We start with a 93-residue helical minibinder, resting mainly by its second helix against our target, a cupin type-2 domain-containing protein.

The target: MDRETFEAELKRDGYDIQTNTTPGVKVNPEHSHPFDVRAMVVQGALTLTREGASRTYRAGETFTMPKGCLHSESYGPEGAVTLFGRKMS

The starting binder: SNAAKREARKLVREGKRLVEEGEKAIEAGDRERLRELYRKFISVINLAKDLHDYIKSIAEKNGDKSPDKFLKGLQGFINKFEGVAERIKKRLQ

Predicted starting complex, target first:
Amino acid sequence: MDRETFEAELKRDGYDIQTNTTPGVKVNPEHSHPFDVRAMVVQGALTLTREGASRTYRAGETFTMPKGCLHSESYGPEGAVTLFGRKMS
Amino acid sequence: SNAAKREARKLVREGKRLVEEGEKAIEAGDRERLRELYRKFISVINLAKDLHDYIKSIAEKNGDKSPDKFLKGLQGFINKFEGVAERIKKRLQ
């Protein structure tokens, strides 16, 4: 999916959009948040782990994270640029 | 963004409890407990920053300065909590 289409869908659905840059190796330990997330990796890669399963997302790939869902994420040496939509329901 | 403020207040209350637990674990020299608490401190810091940025972004888009005092307080909490996390980290080195 291209970035412009994804951003348009986020705006349509009432998400607040912010871009995050992680420049290199980072680990965010397991947590949850009280807002729904829809995100797209724009550059680089990140790995999400939830319920014991891990998946790596690369440029052009999207994911969701419902509020209250326990997850962790990690970034390799290339880091990532990620476009996040957050919505407090 | 009243819902986000409510969640941030809950997080601050939990953070105060975690500081007390951290101080007890430091006095006891309980390294295993300190490792567990360190992970919790990092998770709280990250969520507080996410909530701060979310509230700030919504306010800026709406030209709304009403949450400025709240955001300043939340930033102060983040700074204090980072300081305690650093103390725990040094005990683990």
């Amino acid at each position: 999916m291209d970035r412009e289409t994804f951003e348009a869908e986020l705006k349509r659905d009432g998400y607040d959009i912010q871009t995050n840059t992680t420049p290199g190796v980072k680990v965010n330990p397991e947590h949850s948040h009280p807002f729904d997330v829809r995100a797209m990796v724009v550059q680089g890669a990140l790995t999400l782990t939830r319920e014991g399963a891990s998946r790596t997302y690369r440029a052009g790939e999207t994911f969701t994270m419902p509020k209250g869902c326990l997850h962790s994420e990690s970034y390799g040496p290339e880091g990532a640029v990620t476009l996040f939509g957050r919505k407090m329901s | 963004s009243n819902a986000a403020k409510r969640e941030a207040r809950k997080l601050v209350r939990e953070g105060k409890r975690l500081v007390e637990e951290g101080e007890k674990a430091i006095e006891a020299g309980d390294r295993e407990r300190l490792r567990e608490l360190y992970r919790k401190f990092i998770s709280v810091i990250n969520l507080a920053k996410d909530l701060h940025d979310y509230i700030k972004s919504i306010a800026e888009k709406n030209g709304d300065k009403s949450p400025d005092k709240f955001l300043k307080g939340l930033q102060g909490f983040i700074n204090k909590f980072e300081g305690v996390a650093e103390r725990i980290k040094k005990r683990l080195q």

Every structure and binding effect here is computed, and only experiments could confirm them.

Along helix 2, binder Ile42, Ser43, Leu47 and Leu51 follow the target from Pro29 to the loop residue Phe35. Binder Asp50 pairs with target Arg86, while binder Tyr54, Ser57, Ile58 and Lys61 gather around Asp16 on a target strand. From helix 1, Ala3 and Glu7 reach target Met88 and Pro34, respectively. Every mutation is made in the binder, on the best design so far: the incumbent.

## Mutant 1: positions 46 and 54

With Asn46→Phe/Tyr54→Gly, the binder is predicted to end up binding far worse. Asn46 only grazes target Asn28, but Tyr54 lies against target Asp16, Arg86 and Met88 and hydrogen-bonds to the Met88 backbone. The mutant has no reliable pose. Stripping away that ring is a plausible cause, though the mutations aren't separated.

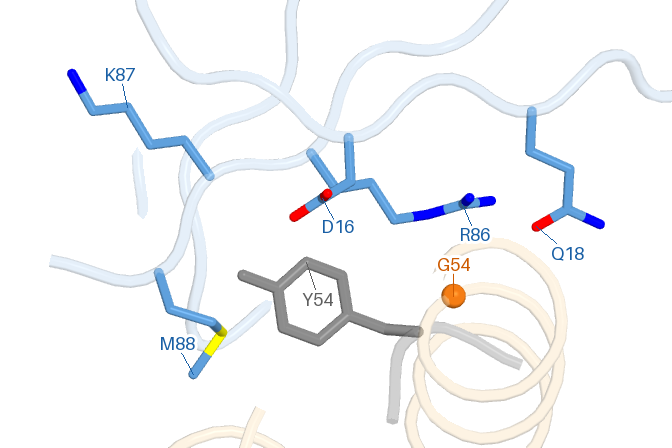
Tyr54→Gly near target Asp16, Arg86 and Met88, with the old side chain in gray, the new residue in orange and target residues in blue. Throughout, dashed lines are the polar contacts of just the one model drawn; the text follows the consensus of the predictions, so the two can differ.

## Mutant 2: position 53

The Asp53→Ser mutant is expected to keep roughly the incumbent's affinity. Aspartate scarcely reaches target Gln18, whereas serine hydrogen-bonds to target Arg86. However, binder Asp50 loses its salt bridge to that arginine, and binder Ile42 and Leu51 lose packing, so the changes may cancel. We keep the starting design.

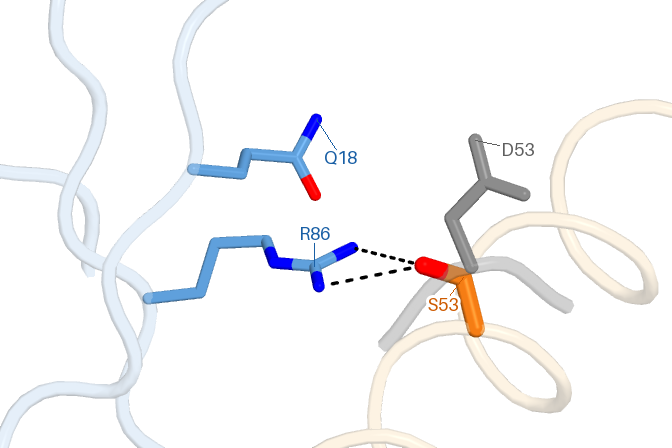
Asp53→Ser beside target Gln18 and Arg86.

## Mutant 3: position 22

Gly22→Ala, compared with the incumbent, is predicted to preserve affinity. Alanine generally suits a helix better than glycine, but neither makes lasting contact with the target from this spot in helix 1. The incumbent stays.

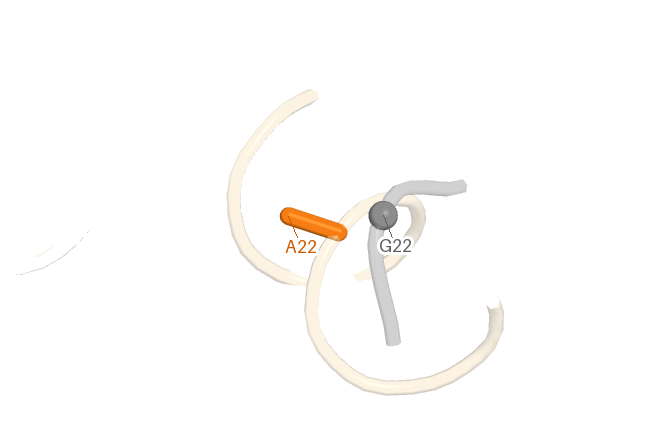
Gly22→Ala, with no target residue near enough to draw.

## Mutant 4: position 57

Relative to the incumbent, Ser57→Lys makes the modelled interaction far weaker. Serine hydrogen-bonds to target Asp16. You might think lysine would suit that acid, yet no convincing pose emerges, perhaps because the long side chain doesn't fit.

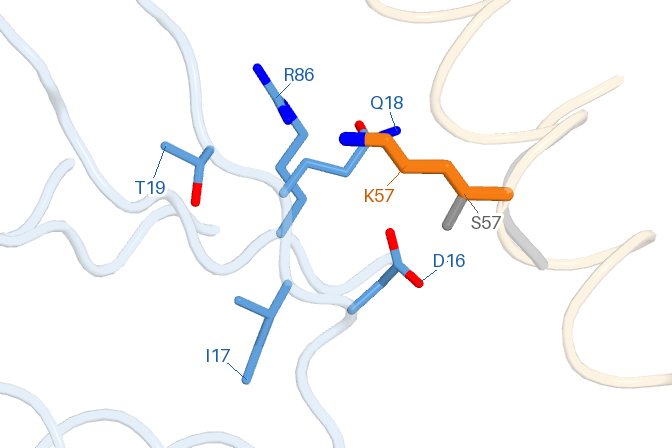
Ser57→Lys laid onto the earlier design's pose, near target Asp16, Gln18 and Arg86.

## Mutant 5: positions 47 and 53

As for Leu47→Gln/Asp53→Ser, the binder ends up with far better predicted binding. The pose shifts: where leucine touches target His33 and Pro34, glutamine keeps only Pro34, and Ser53 again hydrogen-bonds to target Arg86. Binder Asp50 trades its salt bridge for a hydrogen bond to His33 and, with binder Leu51, settles against Pro34. Binder Glu7 and Ile42 lose their packing.

Since serine alone changes little, we can infer that glutamine, alone or with serine, helps reseat the helix on the target loop. This is our new incumbent.

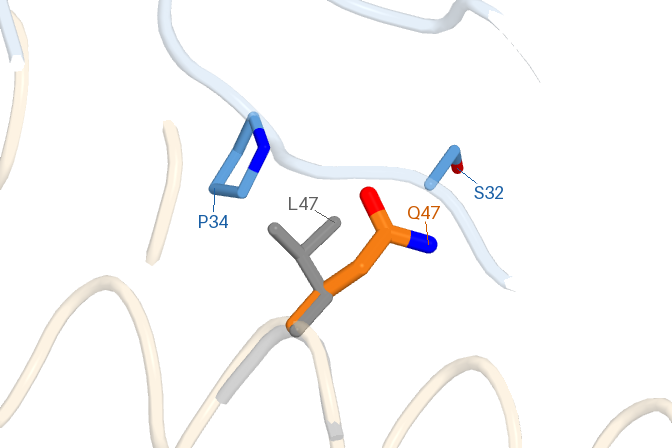
Leu47→Gln near target Ser32 and Pro34, with the old binder laid onto the new pose.

## Mutant 6: position 57

The Ser57→Leu mutant is expected to lose much of its affinity. Serine now hydrogen-bonds to both target Asp16 and Gln18, which leucine's side chain cannot do, and the mutant cannot be placed with confidence. Together with lysine, this suggests a site for something small and polar.

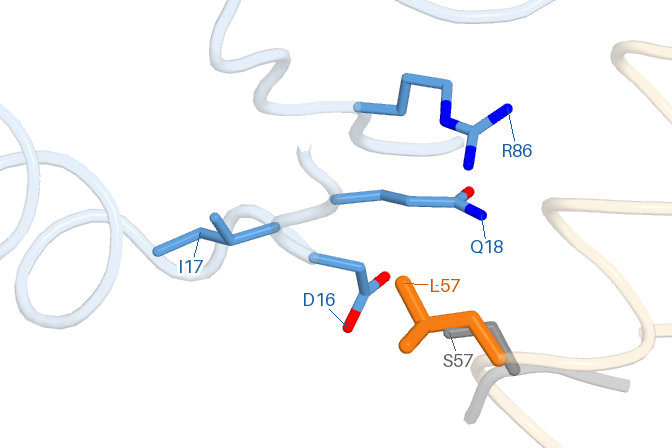
Ser57→Leu beside target Asp16, Ile17, Gln18 and Arg86.

## Mutant 7: positions 3 and 4

Ala3→Arg/Ala4→Leu is predicted to reduce affinity sharply against the incumbent. Ala4 already rests on target Met88; now both new residues do, and Arg3 hydrogen-bonds to the target's Ser89 backbone. But binder Asp50 loses its packing against target Pro34 and Phe35, and binder Leu51 leaves Met88, while several starting contacts return. Extra bulk may lever the binder back toward its old seat.

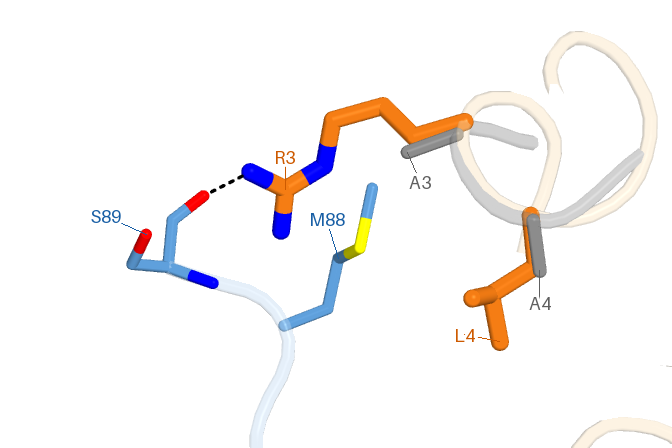
Ala3→Arg/Ala4→Leu near target Met88 and Ser89, with the old binder laid onto the new pose.

## Mutant 8: position 54

Relative to the incumbent, Tyr54→Leu makes the computed interaction stronger. Leucine keeps contact with target Asp16, Phe35, Arg86 and Met88, giving up target Lys87 and the backbone hydrogen bond, while binder Ala3 closes onto Met88. A compact hydrophobic side chain apparently fits well enough to make that bond dispensable. We carry Leu54 forward.

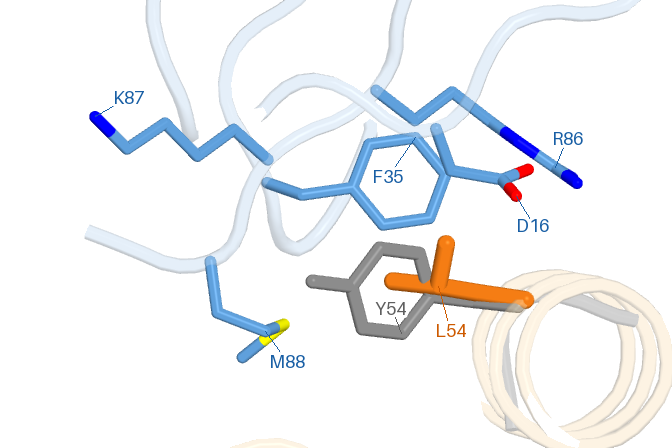
Tyr54→Leu among target Asp16, Phe35, Arg86, Lys87 and Met88.

## Mutant 9: positions 50 and 61

With Asp50→Gly/Lys61→Arg, predicted binding ends up far worse. Asp50 holds the target loop from His33 to Phe35, and Lys61 forms a salt bridge with target Asp16 and a hydrogen bond to the target's Ile17 backbone. No dependable pose remains. Arginine keeps the charge, so glycine is the likelier cause, though neither is tested alone.

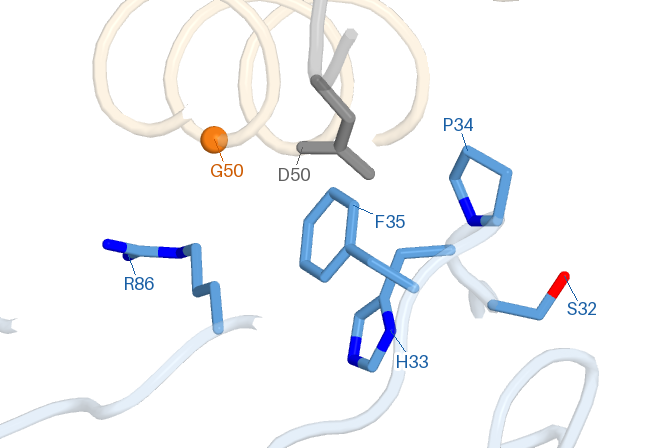
Asp50→Gly beside target His33, Pro34, Phe35 and Arg86.

## Mutant 10: positions 7, 47 and 61

The Glu7→Tyr/Gln47→Met/Lys61→Ala mutant is expected to lose a great deal of affinity. Glu7 only brushes the target, Gln47 leans on target Pro34, and alanine cannot replace Lys61's salt bridge to target Asp16. With three mutations and an uncertain pose, we can't apportion the loss.

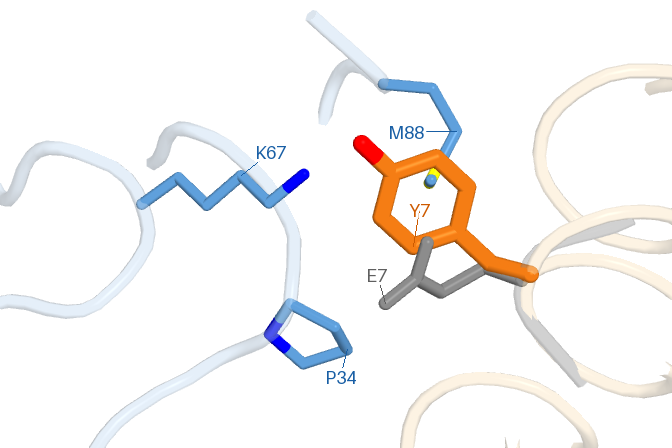
Glu7→Tyr laid onto the earlier design's pose, near target Pro34, Lys67 and Met88.

## Mutant 11: positions 3, 48 and 53

Ala3→Glu/Ala48→Leu/Ser53→Asp is predicted to preserve the incumbent's affinity. Glu3 touches target Met88 as alanine does, and position 48 stays out of the interface. Asp53 gives up the hydrogen bond to target Arg86, suggesting that bond is not essential. We keep the incumbent.

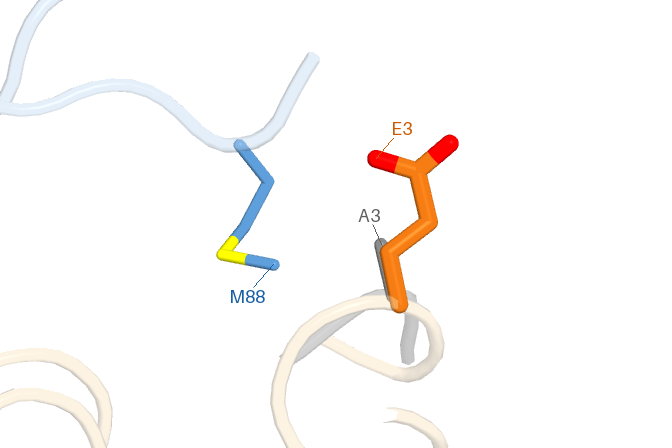
Ala3→Glu beside target Met88.

## Mutant 12: positions 54 and 61

Relative to the incumbent, Leu54→Ala/Lys61→Ile makes the modelled interaction far weaker. Alanine is probably too small to span leucine's four target neighbours, and isoleucine has no charge to offer target Asp16. Either could explain why no trustworthy pose appears.

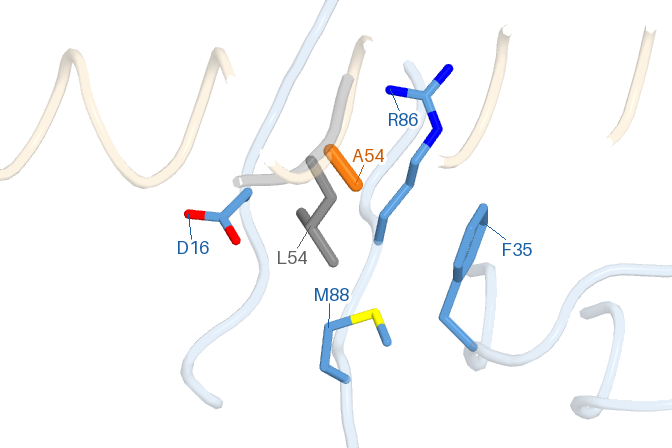
Leu54→Ala among target Asp16, Phe35, Arg86 and Met88.

## Mutant 13: positions 4, 50 and 53

As for Ala4→Leu/Asp50→Lys/Ser53→Thr, the binder is predicted to bind far worse. These mutations add bulk at target Met88, reverse the charge facing target His33, and branch the side chain that bonds to target Arg86. The pose is unresolved, and any of them might contribute.

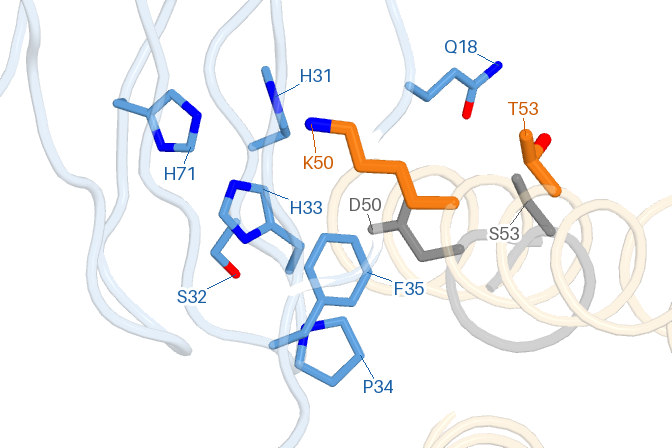
Asp50→Lys/Ser53→Thr near target Gln18, His33, Pro34 and Phe35.

## Mutant 14: position 1

The Ser1→Tyr mutant is expected to lose affinity heavily. Serine, at the binder's tip, just skims target Met88, and tyrosine finds no consistent partner. The contacts don't explain so large a drop.

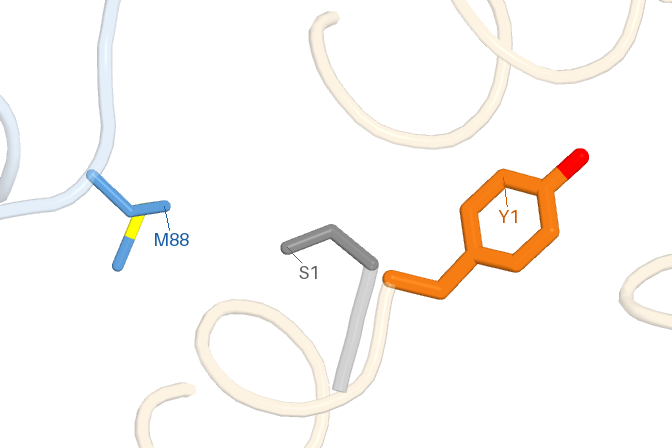
Ser1→Tyr near target Met88.

## Mutant 15: positions 4 and 53

Ala4→Leu/Ser53→Ala, compared with the incumbent, is predicted to reduce affinity greatly. No clear pose forms. Ala53 cannot make serine's bond to target Arg86, but mutant 11 tolerates that loss. All three mutants carrying Leu4 fare badly, which suggests crowding at target Met88, although Leu4 is never isolated.

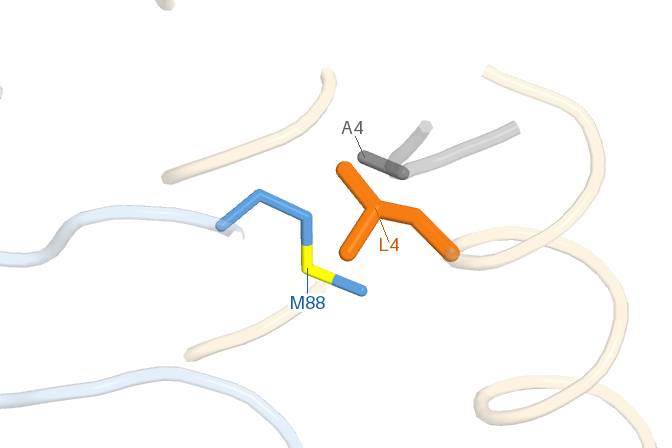
Ala4→Leu beside target Met88.

## Mutant 16: positions 19, 22 and 48

Relative to the incumbent, Val19→Ile/Gly22→Ala/Ala48→Leu makes the computed interaction stronger. None of these positions holds a target contact, before or after. They may improve packing or helix stability within the binder, but Ala22 and Leu48 have each appeared in a neutral mutant, so no single mutation earns the credit. We carry all three forward.

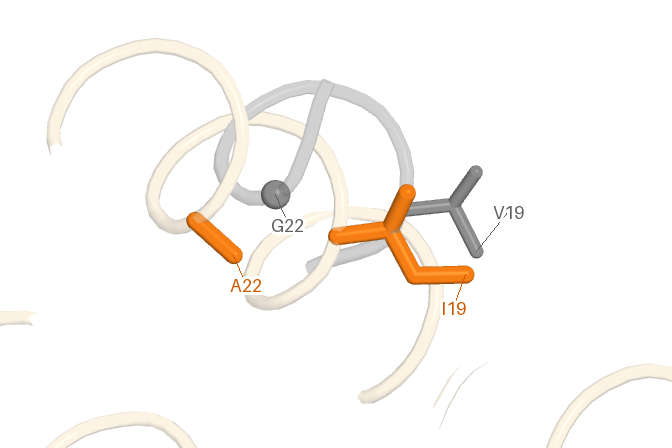
Val19→Ile/Gly22→Ala, with no target residue near enough to draw.

## Mutant 17: positions 3, 73 and 84

With Ala3→Glu/Gly73→Arg/Val84→Ile, predicted binding ends up about as good as before. Glu3 again keeps alanine's contact with target Met88, and the two helix 3 positions remain outside the interface. The incumbent stays.

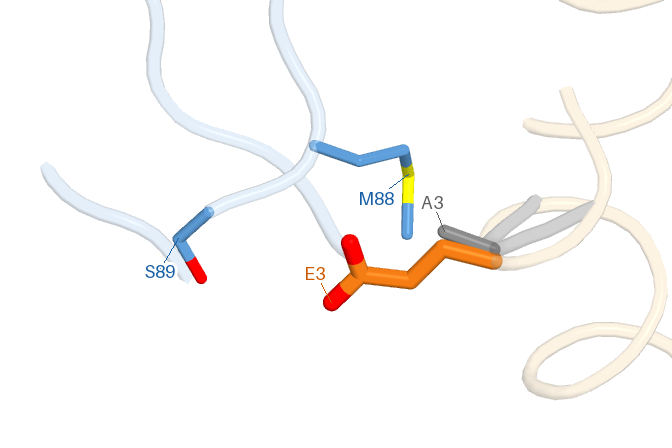
Ala3→Glu beside target Met88 and Ser89.

## What this target wants

The best design carries Val19→Ile/Gly22→Ala/Leu47→Gln/Ala48→Leu/Asp53→Ser/Tyr54→Leu. Its interface is confidently modelled, and it is predicted to bind far better than the start.

Its sequence: SNAAKREARKLVREGKRLIEEAEKAIEAGDRERLRELYRKFISVINQLKDLHSLIKSIAEKNGDKSPDKFLKGLQGFINKFEGVAERIKKRLQ

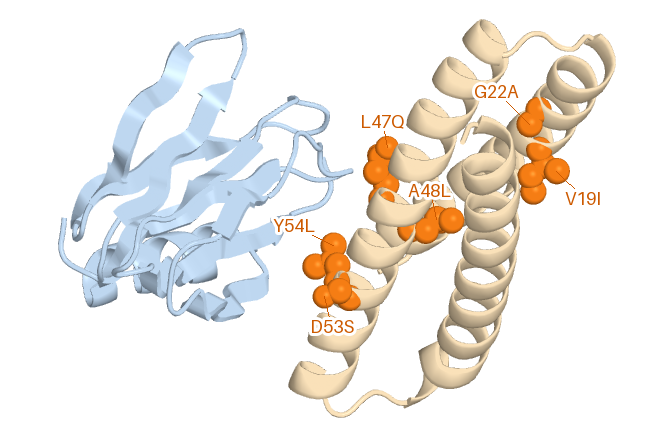
The final complex, with the target pale blue, the binder pale orange and side chains that differ from the start as orange spheres.

The predictions favor a helix bridging the target's loop and strands. At the loop, they favor binder Gln47 and Leu51 against target Pro34, with binder Asp50 hydrogen-bonding to target His33. In the middle, they prefer leucine to tyrosine at binder position 54, against target Phe35 and Met88. Around target Asp16, they favor the binder's small polar Ser57, hydrophobic Ile58 and positive Lys61. Binder Ser53 bonds to target Arg86 but seems replaceable. Facing target Met88, binder position 4 appears best kept small, while position 3 tolerates glutamate. Slightly larger nonpolar residues away from the interface help as a group.

The predictions argue against lysine or leucine at binder position 57 and tyrosine at position 1. On the less direct evidence of combined mutations, also avoid enlarging Ala4, cutting position 54 down to alanine or glycine, or giving up the charges of Asp50 and Lys61.